Engineer: The target is bacterial holo-[acyl-carrier-protein] synthase: MILGIGTDMTEIDRIRDSIARFGDRFLHRIFTPGEIAYCLRKRASEESFAARFAAKEAAAKALGTGISRGISWQEIEVRRQPGERPTIHFTGRAAERAVAMGIAAAHLSLTHTRGMALATVIVEGPGC

The starting nanobody, numbered sequentially along its chain, is: QLQLVESGGGLVQPGGSLRLSCEASGFAVSDVGIYWYRQAPGKQRELVAFISEGGSIYYADSVKGRFTISRDNAKNTVYLQMNSLRPEDTAIYYCAKILITPAGIGWYWGKGTPVTVSS

Predicted complex (target, then binder):
């Protein structure tokens, strides 16, 4: 049973400009160390950062909260194993919200086009 | 002149301990995040630990509970205390910071310090 859906788009230039303007403080506020490590292995790192920014926003929308009410950027993590699809992981208050909703699985899809990153997150309860 | 210099590596038996140091020059360690990475032979560099400018700390699951990162602002140095070492911890250990230039975002790496854990 689908319990929530969220979609978000992020301009890659917005992320590039934020990194240029605020440096480490922006990166460490929004992204986990694991996400930073992953994105900086990529040739077009700003695209990867923008995709993860969109994914975190989309995930927060799927939880029904947005990045608010004690839920922080760091509590929603995009992970990716080599050769696999990206996944969403919740910690802290985001995880508490996910448990309260009865979420058993979260699904993430990412795409980039024309200077935009798009993310969609679906959260679902148990299959039976 | 920006520099990161690692020290404290060496040969140690399984179960032993080492403390790595990352001494910074040309910037204050309190102004940036400092990352510890390691690279085993034939493998990609992997993130081990991180301390942010504000003091937030991260550990990779493989080292959580065994490694401790800390910072001494007066010495402009970040430490990695490695306890209960295992043969799979054998690697060259690098400290790093994010480098932001008009050309893009990347890493500034130290020279690395080798750590060997063997019986």
């Amino acid at each position: 049973m689908i319990l929530g859906i969220g979609t978000d788009m992020t301009e890659i230039d917005r992320i590039r400009d934020s990194i240029a303007r605020f440096g480490d403080r922006f990166l460490h506020r929004i992204f986990t160390p694991g996400e930073i490590a992953y994105c900086l292995r990529k040739r077009a790192s700003e695209e990867s950062f923008a995709a993860r920014f969109a994914a975190k926003e989309a995930a927060a929308k799927a939880l029904g909260t947005g990045i608010s009410r004690g839920i922080s950027w760091q509590e929603i993590e995009v992970r990716r194993q080599p050769g696999e699809r990206p996944t969403i992981h919740f910690t802290g208050r985001a995880a508490e919200r996910a448990v309260a909703m009865g979420i058993a699985a979260a699904h993430l899809s990412l795409t980039h086009t024309r200077g935009m990153a798009l993310a969609t997150v679906i959260v679902e309860g148990p299959g039976c | 002149q920006l520099q990161l210099v690692e020290s404290g590596g060496g040969l140690v038996q399984p179960g032993g301990s080492l403390r790595l140091s990352c001494e910074a020059s040309g910037f204050a360690v309190s102004d940036v995040g400092i990352y510890w990475y390691r690279q085993a032979p034939g493998k990609q560099r992997e993130l081990v630990a991180f301390i942010s400018e504000g003091g937030s700390i991260y550990y990779a699951d493989s080292v959580k509970g065994r490694f401790t990162i800390s910072r001494d602002n007066a010495k402009n140095t970040v430490y990695l205390q490695m306890n209960s070492l295992r043969p799979e911890d054998t690697a060259i250990y690098y400290c790093a910071k994010i480098l932001i230039t008009p050309a893009g975002i990347g890493w500034y790496w130290g020279k690395g310090t080798p750590v060997t854990v063997s019986s």

Analyst: All structures and outcomes here come from computation, not from experiment.

Engineer: Classify the effect of the binder mutations Phe50→Val and Trp107→Arg on binding: increased, decreased or unchanged.

Analyst: Sharply decreased, in the prediction. Phe50 in CDR2 lies against the target's His28 and Pro33, and Trp107 in CDR3 covers its Ile36 and Leu40. With both rings gone, the variant has no reliable placement, plausibly because it loses nonpolar packing at both patches. The starting design remains our reference.

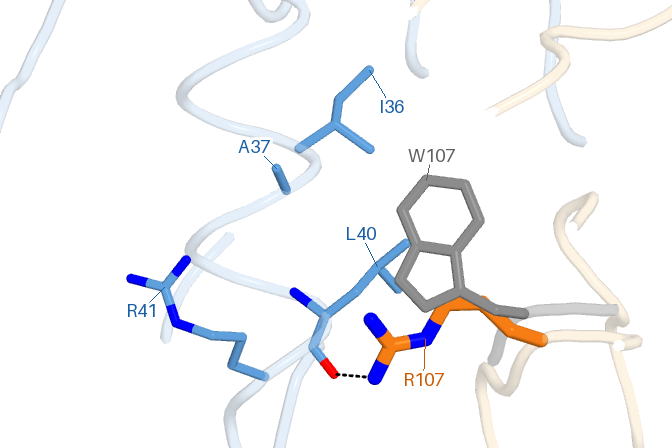
Trp107→Arg is shown with the old side chain gray, the new one orange, and target Ile36, Ala37, Leu40 and Arg41 blue. Dashes in these pictures mark polar contacts in a single prediction; the text follows the consensus of the predictions, so the two can differ.

Engineer: Do Ala28→Leu, Tyr58→Trp and Trp107→Glu leave affinity intact?

Analyst: No, predicted affinity drops steeply. The binder's Ala28 in CDR1 has no steady contact, while its Tyr58 in CDR2 rests on target Pro33. No convincing complex emerges. Glutamate seems a poor partner for the target's hydrophobic Ile36 and Leu40, though its effect isn't isolated.

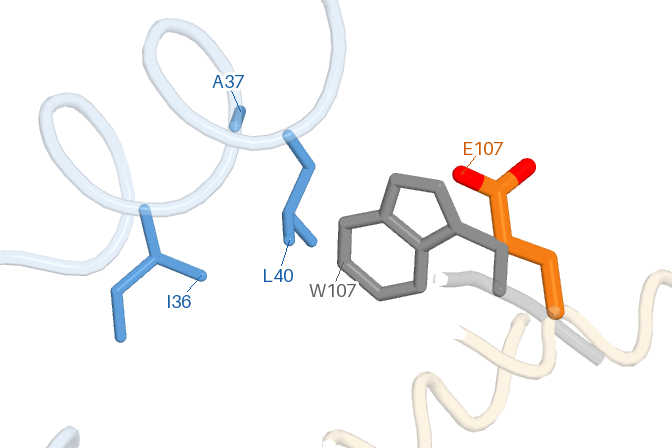
Trp107→Glu is shown with target Ile36, Ala37 and Leu40.

Engineer: Do Phe50→Tyr and Gly106→Tyr improve recognition of the target?

Analyst: No, modelled recognition worsens greatly. Gly106 in CDR3 only grazes target Leu40. A ring there could crowd or reshape the loop, and position 50 must also accommodate a new hydroxyl, but the variant's position is too uncertain to tell.

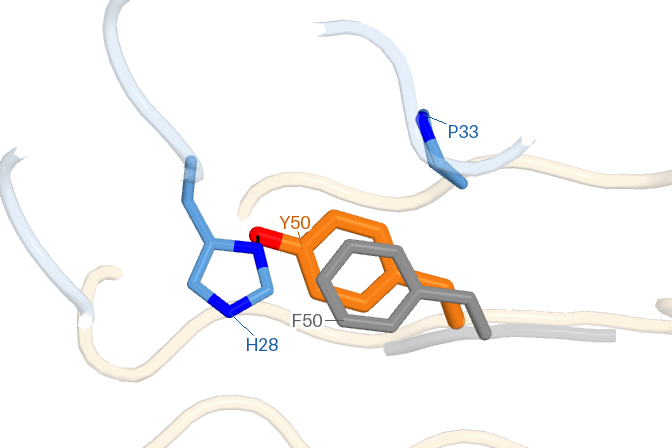
Phe50→Tyr appears beside target His28 and Pro33.

Engineer: Categorise Gly33→Val, Tyr58→Gln and Trp107→Ile together: affinity-enhancing, reducing or neutral.

Analyst: Strongly affinity-reducing, as computed. The backbone of the binder's Gly33 in CDR1 hydrogen-bonds to target Asp24, an approach that a branched side chain might obstruct. The rings facing target Pro33, Ile36 and Leu40 also go, and no dependable binding mode remains.

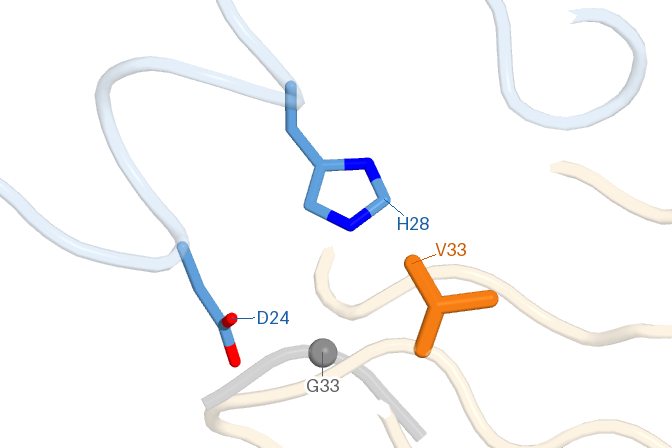
Gly33→Val is drawn with target Asp24 and His28.

Engineer: How does the variant with Phe50→Asn and Tyr58→Ile stack up against the reference?

Analyst: Far behind it on predicted binding. Both original rings lean on target Pro33, and aromatic faces generally suit proline. Removing them probably weakens that patch, although the new contacts can't be established.

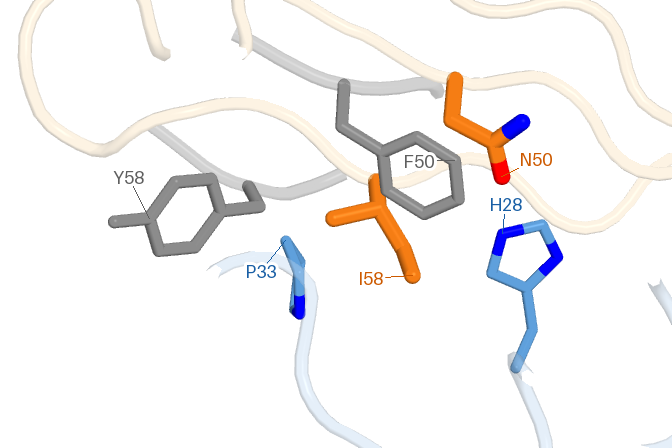
Phe50→Asn and Tyr58→Ile are shown with target His28 and Pro33.

Engineer: Is a variant with Tyr58→Phe and Ile98→Arg going to bind worse?

Analyst: Yes, it is expected to bind far worse. Phenylalanine keeps a ring available for target Pro33, whereas arginine puts a long, charged chain where CDR3's Ile98 meets target Leu27. That makes arginine the likelier culprit, but there is no trustworthy complex to confirm it.

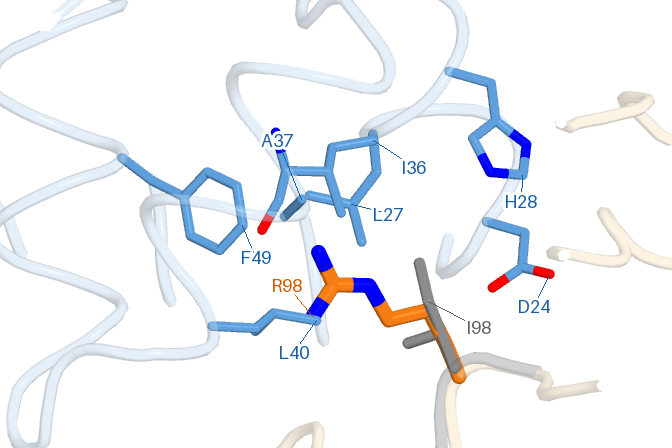
Ile98→Arg is laid onto the earlier design's pose, with target Asp24, Leu27, His28, Ile36, Ala37, Leu40 and Phe49.

Engineer: Is binding increased, decreased or unchanged by Tyr35→Thr, Phe50→Tyr and Ile98→Val?

Analyst: Predicted binding is greatly decreased. Tyr35 in CDR1 hydrogen-bonds to target His28, which threonine is probably too short to reach. Valine likewise offers less to target Leu27, and the ring facing Pro33 changes too. The variant finds no clear position on the target.

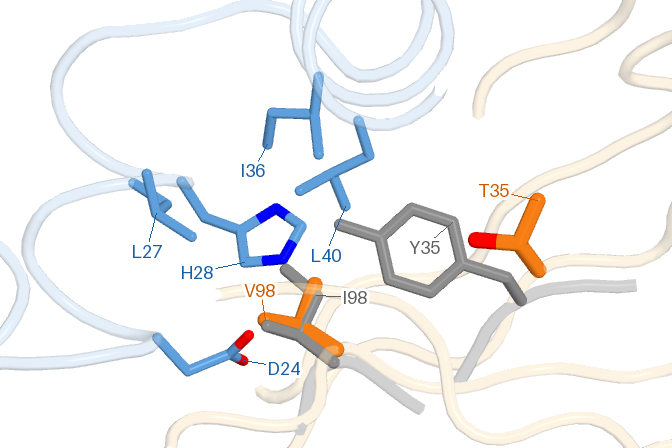
Ile98→Val and Tyr35→Thr appear with target Asp24, Leu27, His28, Ile36 and Leu40.

Engineer: Does affinity stay intact with Phe50→Thr and Ile100→Arg?

Analyst: No, computed affinity falls a long way. Thr50 loses target His28 and only brushes Pro33. In CDR3, Arg100 still touches target Gly23 but trades packing on Ile19 for hydrogen bonds to the backbone of Ile19 and Ala20. The binder's Ser52 and Ile98 gain packing on target His28 and Leu40 respectively, while its framework Leu47 loses target Ala37. The gains apparently don't repay the lost packing.

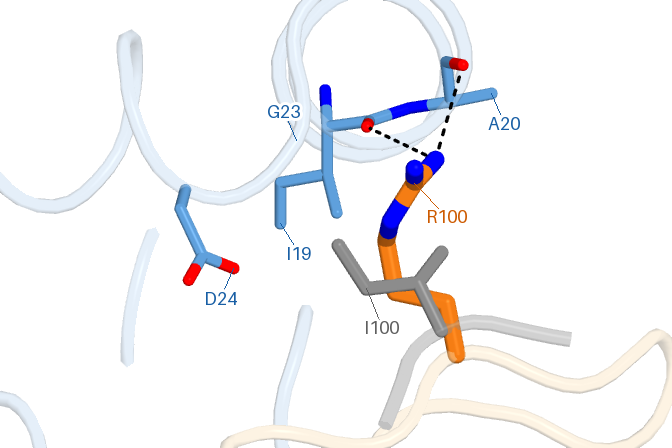
Ile100→Arg is shown with target Ile19, Ala20, Gly23 and Asp24.

Engineer: Do Ala28→Leu, Ser52→Asn and Tyr58→Trp confer improved recognition?

Analyst: Yes, predicted recognition improves, and all three enter the reference. The contacts don't explain why. The binder's Leu28 still has no steady partner, Asn52 in CDR2 skims target His28 as serine did, and Trp58 stays on target Pro33. A broader ring may cover proline better. Since Leu28 and Trp58 also appear in the second round, suspicion there falls more heavily on Glu107.

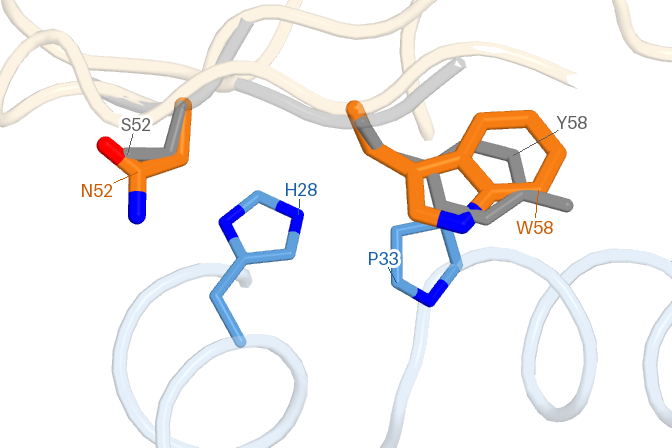
Tyr58→Trp and Ser52→Asn are drawn with target His28 and Pro33.

Engineer: Are Tyr35→Leu, Phe50→Gln and Gly106→Glu together affinity-enhancing, reducing or neutral?

Analyst: Heavily affinity-reducing in the model. In the reference, Tyr35 bonds to target His28 and touches Ile36. Leucine can't make that bond, glutamine lacks a ring for target Pro33, and glutamate brings charge near Leu40. Any of these might contribute, as the bound arrangement is unresolved.

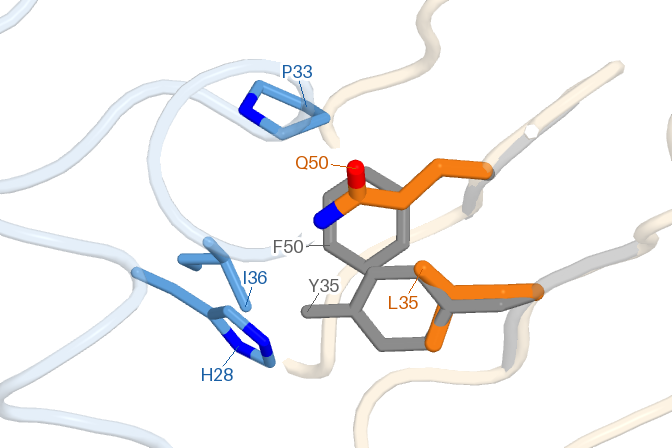
Phe50→Gln and Tyr35→Leu are laid onto the earlier design's pose, with target His28, Pro33 and Ile36.

Engineer: How do Gly33→Thr and Glu53→Thr compare with the reference?

Analyst: Far behind on computed binding. The binder's Gly33 lightly touches target Asp24 and His28, while Glu53 in CDR2 lies along target Arg25 and hydrogen-bonds to His28. The variant can't be placed reliably. As with valine earlier, a branched side chain at binder position 33 may lack room.

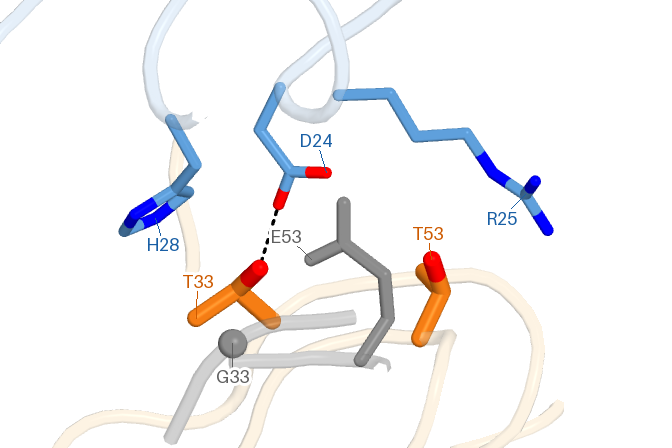
Gly33→Thr and Glu53→Thr appear with target Asp24, Arg25 and His28.

Engineer: Will Trp58→Tyr with Trp107→Leu bind worse?

Analyst: Yes, much worse, by prediction. Tyr58 keeps target Pro33, but Leu107 reaches only Leu40 and gives up Ile36, so hydrophobicity without breadth may be insufficient. The binder's Arg45, Ile98 and Ile100 also lose contacts with target Arg41, Leu27 and Gly23 respectively. Its Ile105 gains a backbone hydrogen bond with target Ser45, but its Glu53 now sits near the target's similarly charged Asp24.

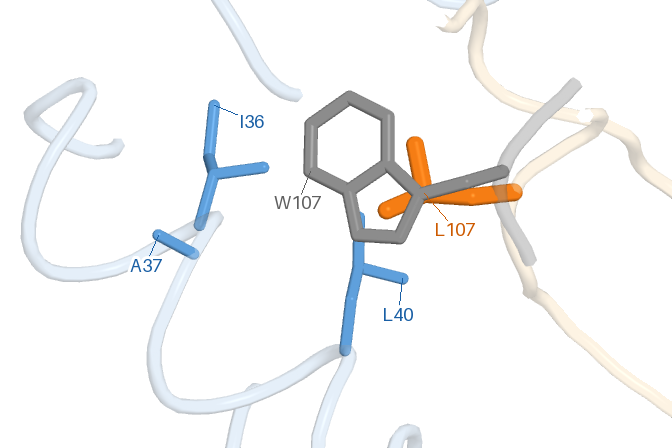
Trp107→Leu is shown with target Ile36, Ala37 and Leu40.

Engineer: Classify binding after Glu53→His and Ile105→Pro: increased, decreased or unchanged.

Analyst: Increased, as modelled, and both mutations join the reference. His53 stays against target Arg25 without the bond to His28. Pro105 in CDR3 keeps target Ile19 and Leu40 but releases Glu46 and Phe49. The binder's Tyr35 and Ile98 gain packing against target His28, while its Ile100 leaves Ile19. Removing negative charge near target Asp24 may help, as may stiffening the loop, but the two can't be separated.

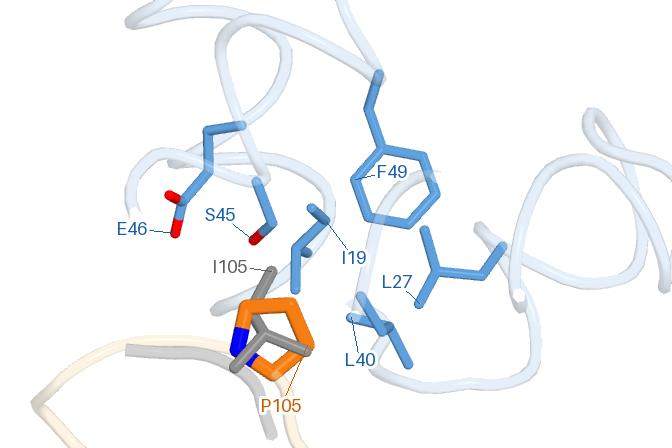
Ile105→Pro is drawn with target Ile19, Leu27, Leu40, Ser45, Glu46 and Phe49.

Engineer: Do Gly104→Lys, Gly106→Ile and Trp107→Val leave affinity intact?

Analyst: No, expected affinity drops sharply. In CDR3, Lys104 swaps a faint contact with target Glu46 for a hydrogen bond to the backbone of Arg43. Ile106 has no stable contact, and Val107 holds target Leu40 but loses Ile36, just as leucine does. The binder's Asn52 and Ile98 also stop packing against target His28, suggesting that the disturbance spreads.

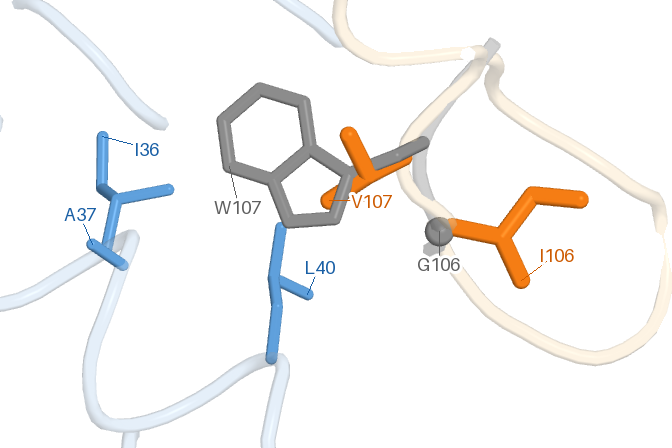
Trp107→Val and Gly106→Ile appear with target Ile36, Ala37 and Leu40.

Engineer: Does recognition improve with His53→Glu, Trp58→Tyr and Pro105→Ile?

Analyst: No, predicted recognition is far worse. Glu53 recovers its bond to target His28, Ile105 regains target Glu46 and Phe49, and Tyr58 remains on target Pro33. However, the binder's Tyr35 and Ile98 lose their packing on target His28, and its Leu47 leaves Ala37. Enclosing that histidine may matter more than the recovered contacts.

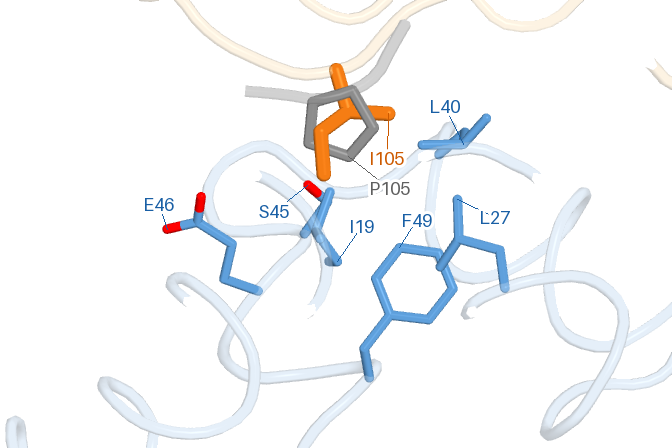
Pro105→Ile is shown with target Ile19, Leu27, Leu40, Ser45, Glu46 and Phe49.

Engineer: Categorise Val32→Ile, Phe50→Arg and Gly106→Arg: affinity-enhancing, reducing or neutral.

Analyst: Strongly affinity-reducing, in the prediction. Ile32 in CDR1 loses valine's slight touch on target Asp24, and Arg106 merely skims target Ser45 and Glu46 instead of Leu40. Arg50 keeps target Pro33 but loses His28, while the binder's Ile98 exchanges His28 for Leu40. Uncovering the histidine is again a plausible cost.

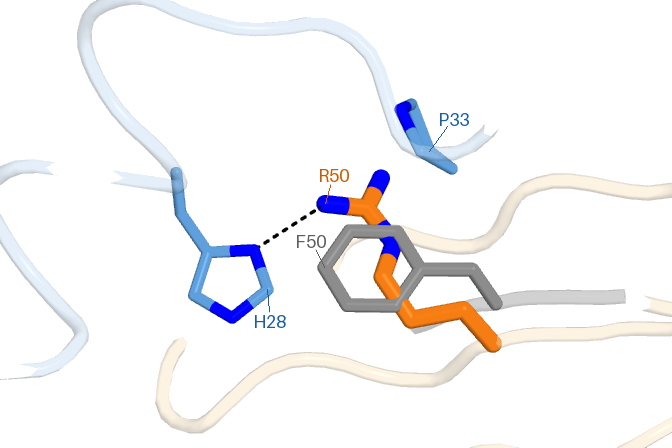
Phe50→Arg is drawn with target His28 and Pro33.

Engineer: How does Phe50→Tyr with Asn52→Ser stack up against the reference?

Analyst: Far behind it on modelled binding. Tyr50 retains target His28 and Pro33 and even adds a hydrogen bond to the histidine. In this reference, though, Asn52 both bonds to and packs against target His28, and Ser52 does neither. The binder's Ile98 loses that residue too. Losing asparagine may be the cause, but every variant carrying Tyr50 fares badly, so either mutation could be responsible.

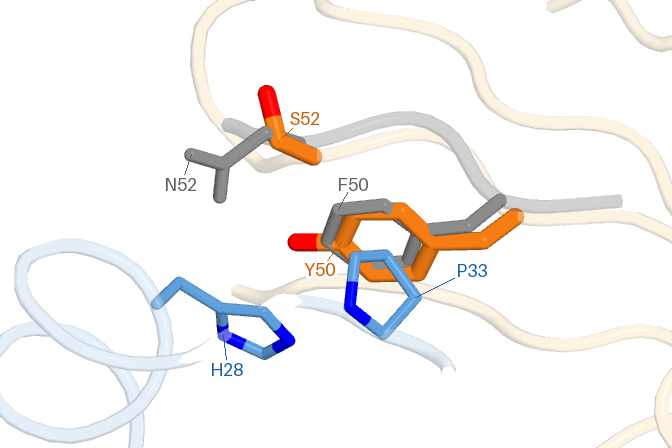
Phe50→Tyr and Asn52→Ser appear with target His28 and Pro33.

Engineer: Which design comes out best overall?

Analyst: The one carrying Ala28→Leu, Ser52→Asn, Glu53→His, Tyr58→Trp and Ile105→Pro. It is predicted to bind better than the start, with a confidently modelled interface.

Its sequence is: QLQLVESGGGLVQPGGSLRLSCEASGFLVSDVGIYWYRQAPGKQRELVAFINHGGSIWYADSVKGRFTISRDNAKNTVYLQMNSLRPEDTAIYYCAKILITPAGPGWYWGKGTPVTVSS

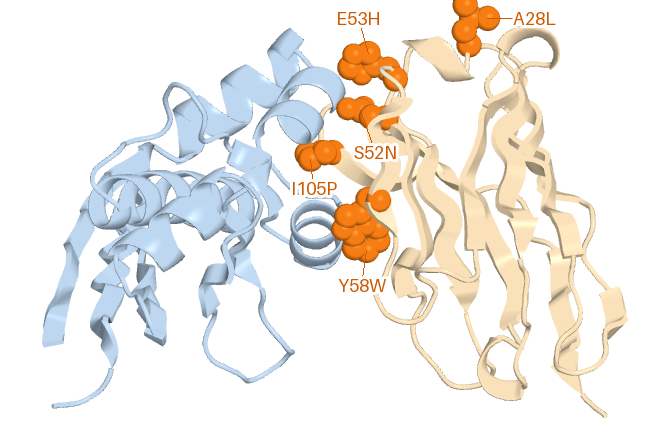
The whole final complex is shown with the target pale blue, the binder pale orange, and side chains that differ from the start as orange spheres.

Engineer: What does this target want from a binder?

Analyst: The predictions favor aromatic and nonpolar cover over its helical surface, with His28 closely surrounded. The binder's Tyr35 and Asn52 hydrogen-bond to that histidine, while Phe50 and Ile98 press against it. Target Pro33 takes the binder's Phe50 and Trp58 rings, along with Leu47. In CDR3, they favor a broad Trp107 spanning target Ile36 and Leu40, a nonpolar Ile98 on Leu27, Ile100 against Gly23, and a compact Pro105 on Ile19 and Leu40. The binder's His53 meets target Arg25 without bringing an acid near Asp24, and its framework Arg45 adds a backbone hydrogen bond with target Arg41.

They disfavor replacing the binder's Phe50, even with tyrosine, shrinking or charging Trp107, enlarging Gly33 or Gly106, and putting arginine at 98 or 100. Every round combines mutations, so these preferences are inferred from recurring patterns. In these models, a new hydrogen bond does not make up for lost packing on the target's His28 or Ile36.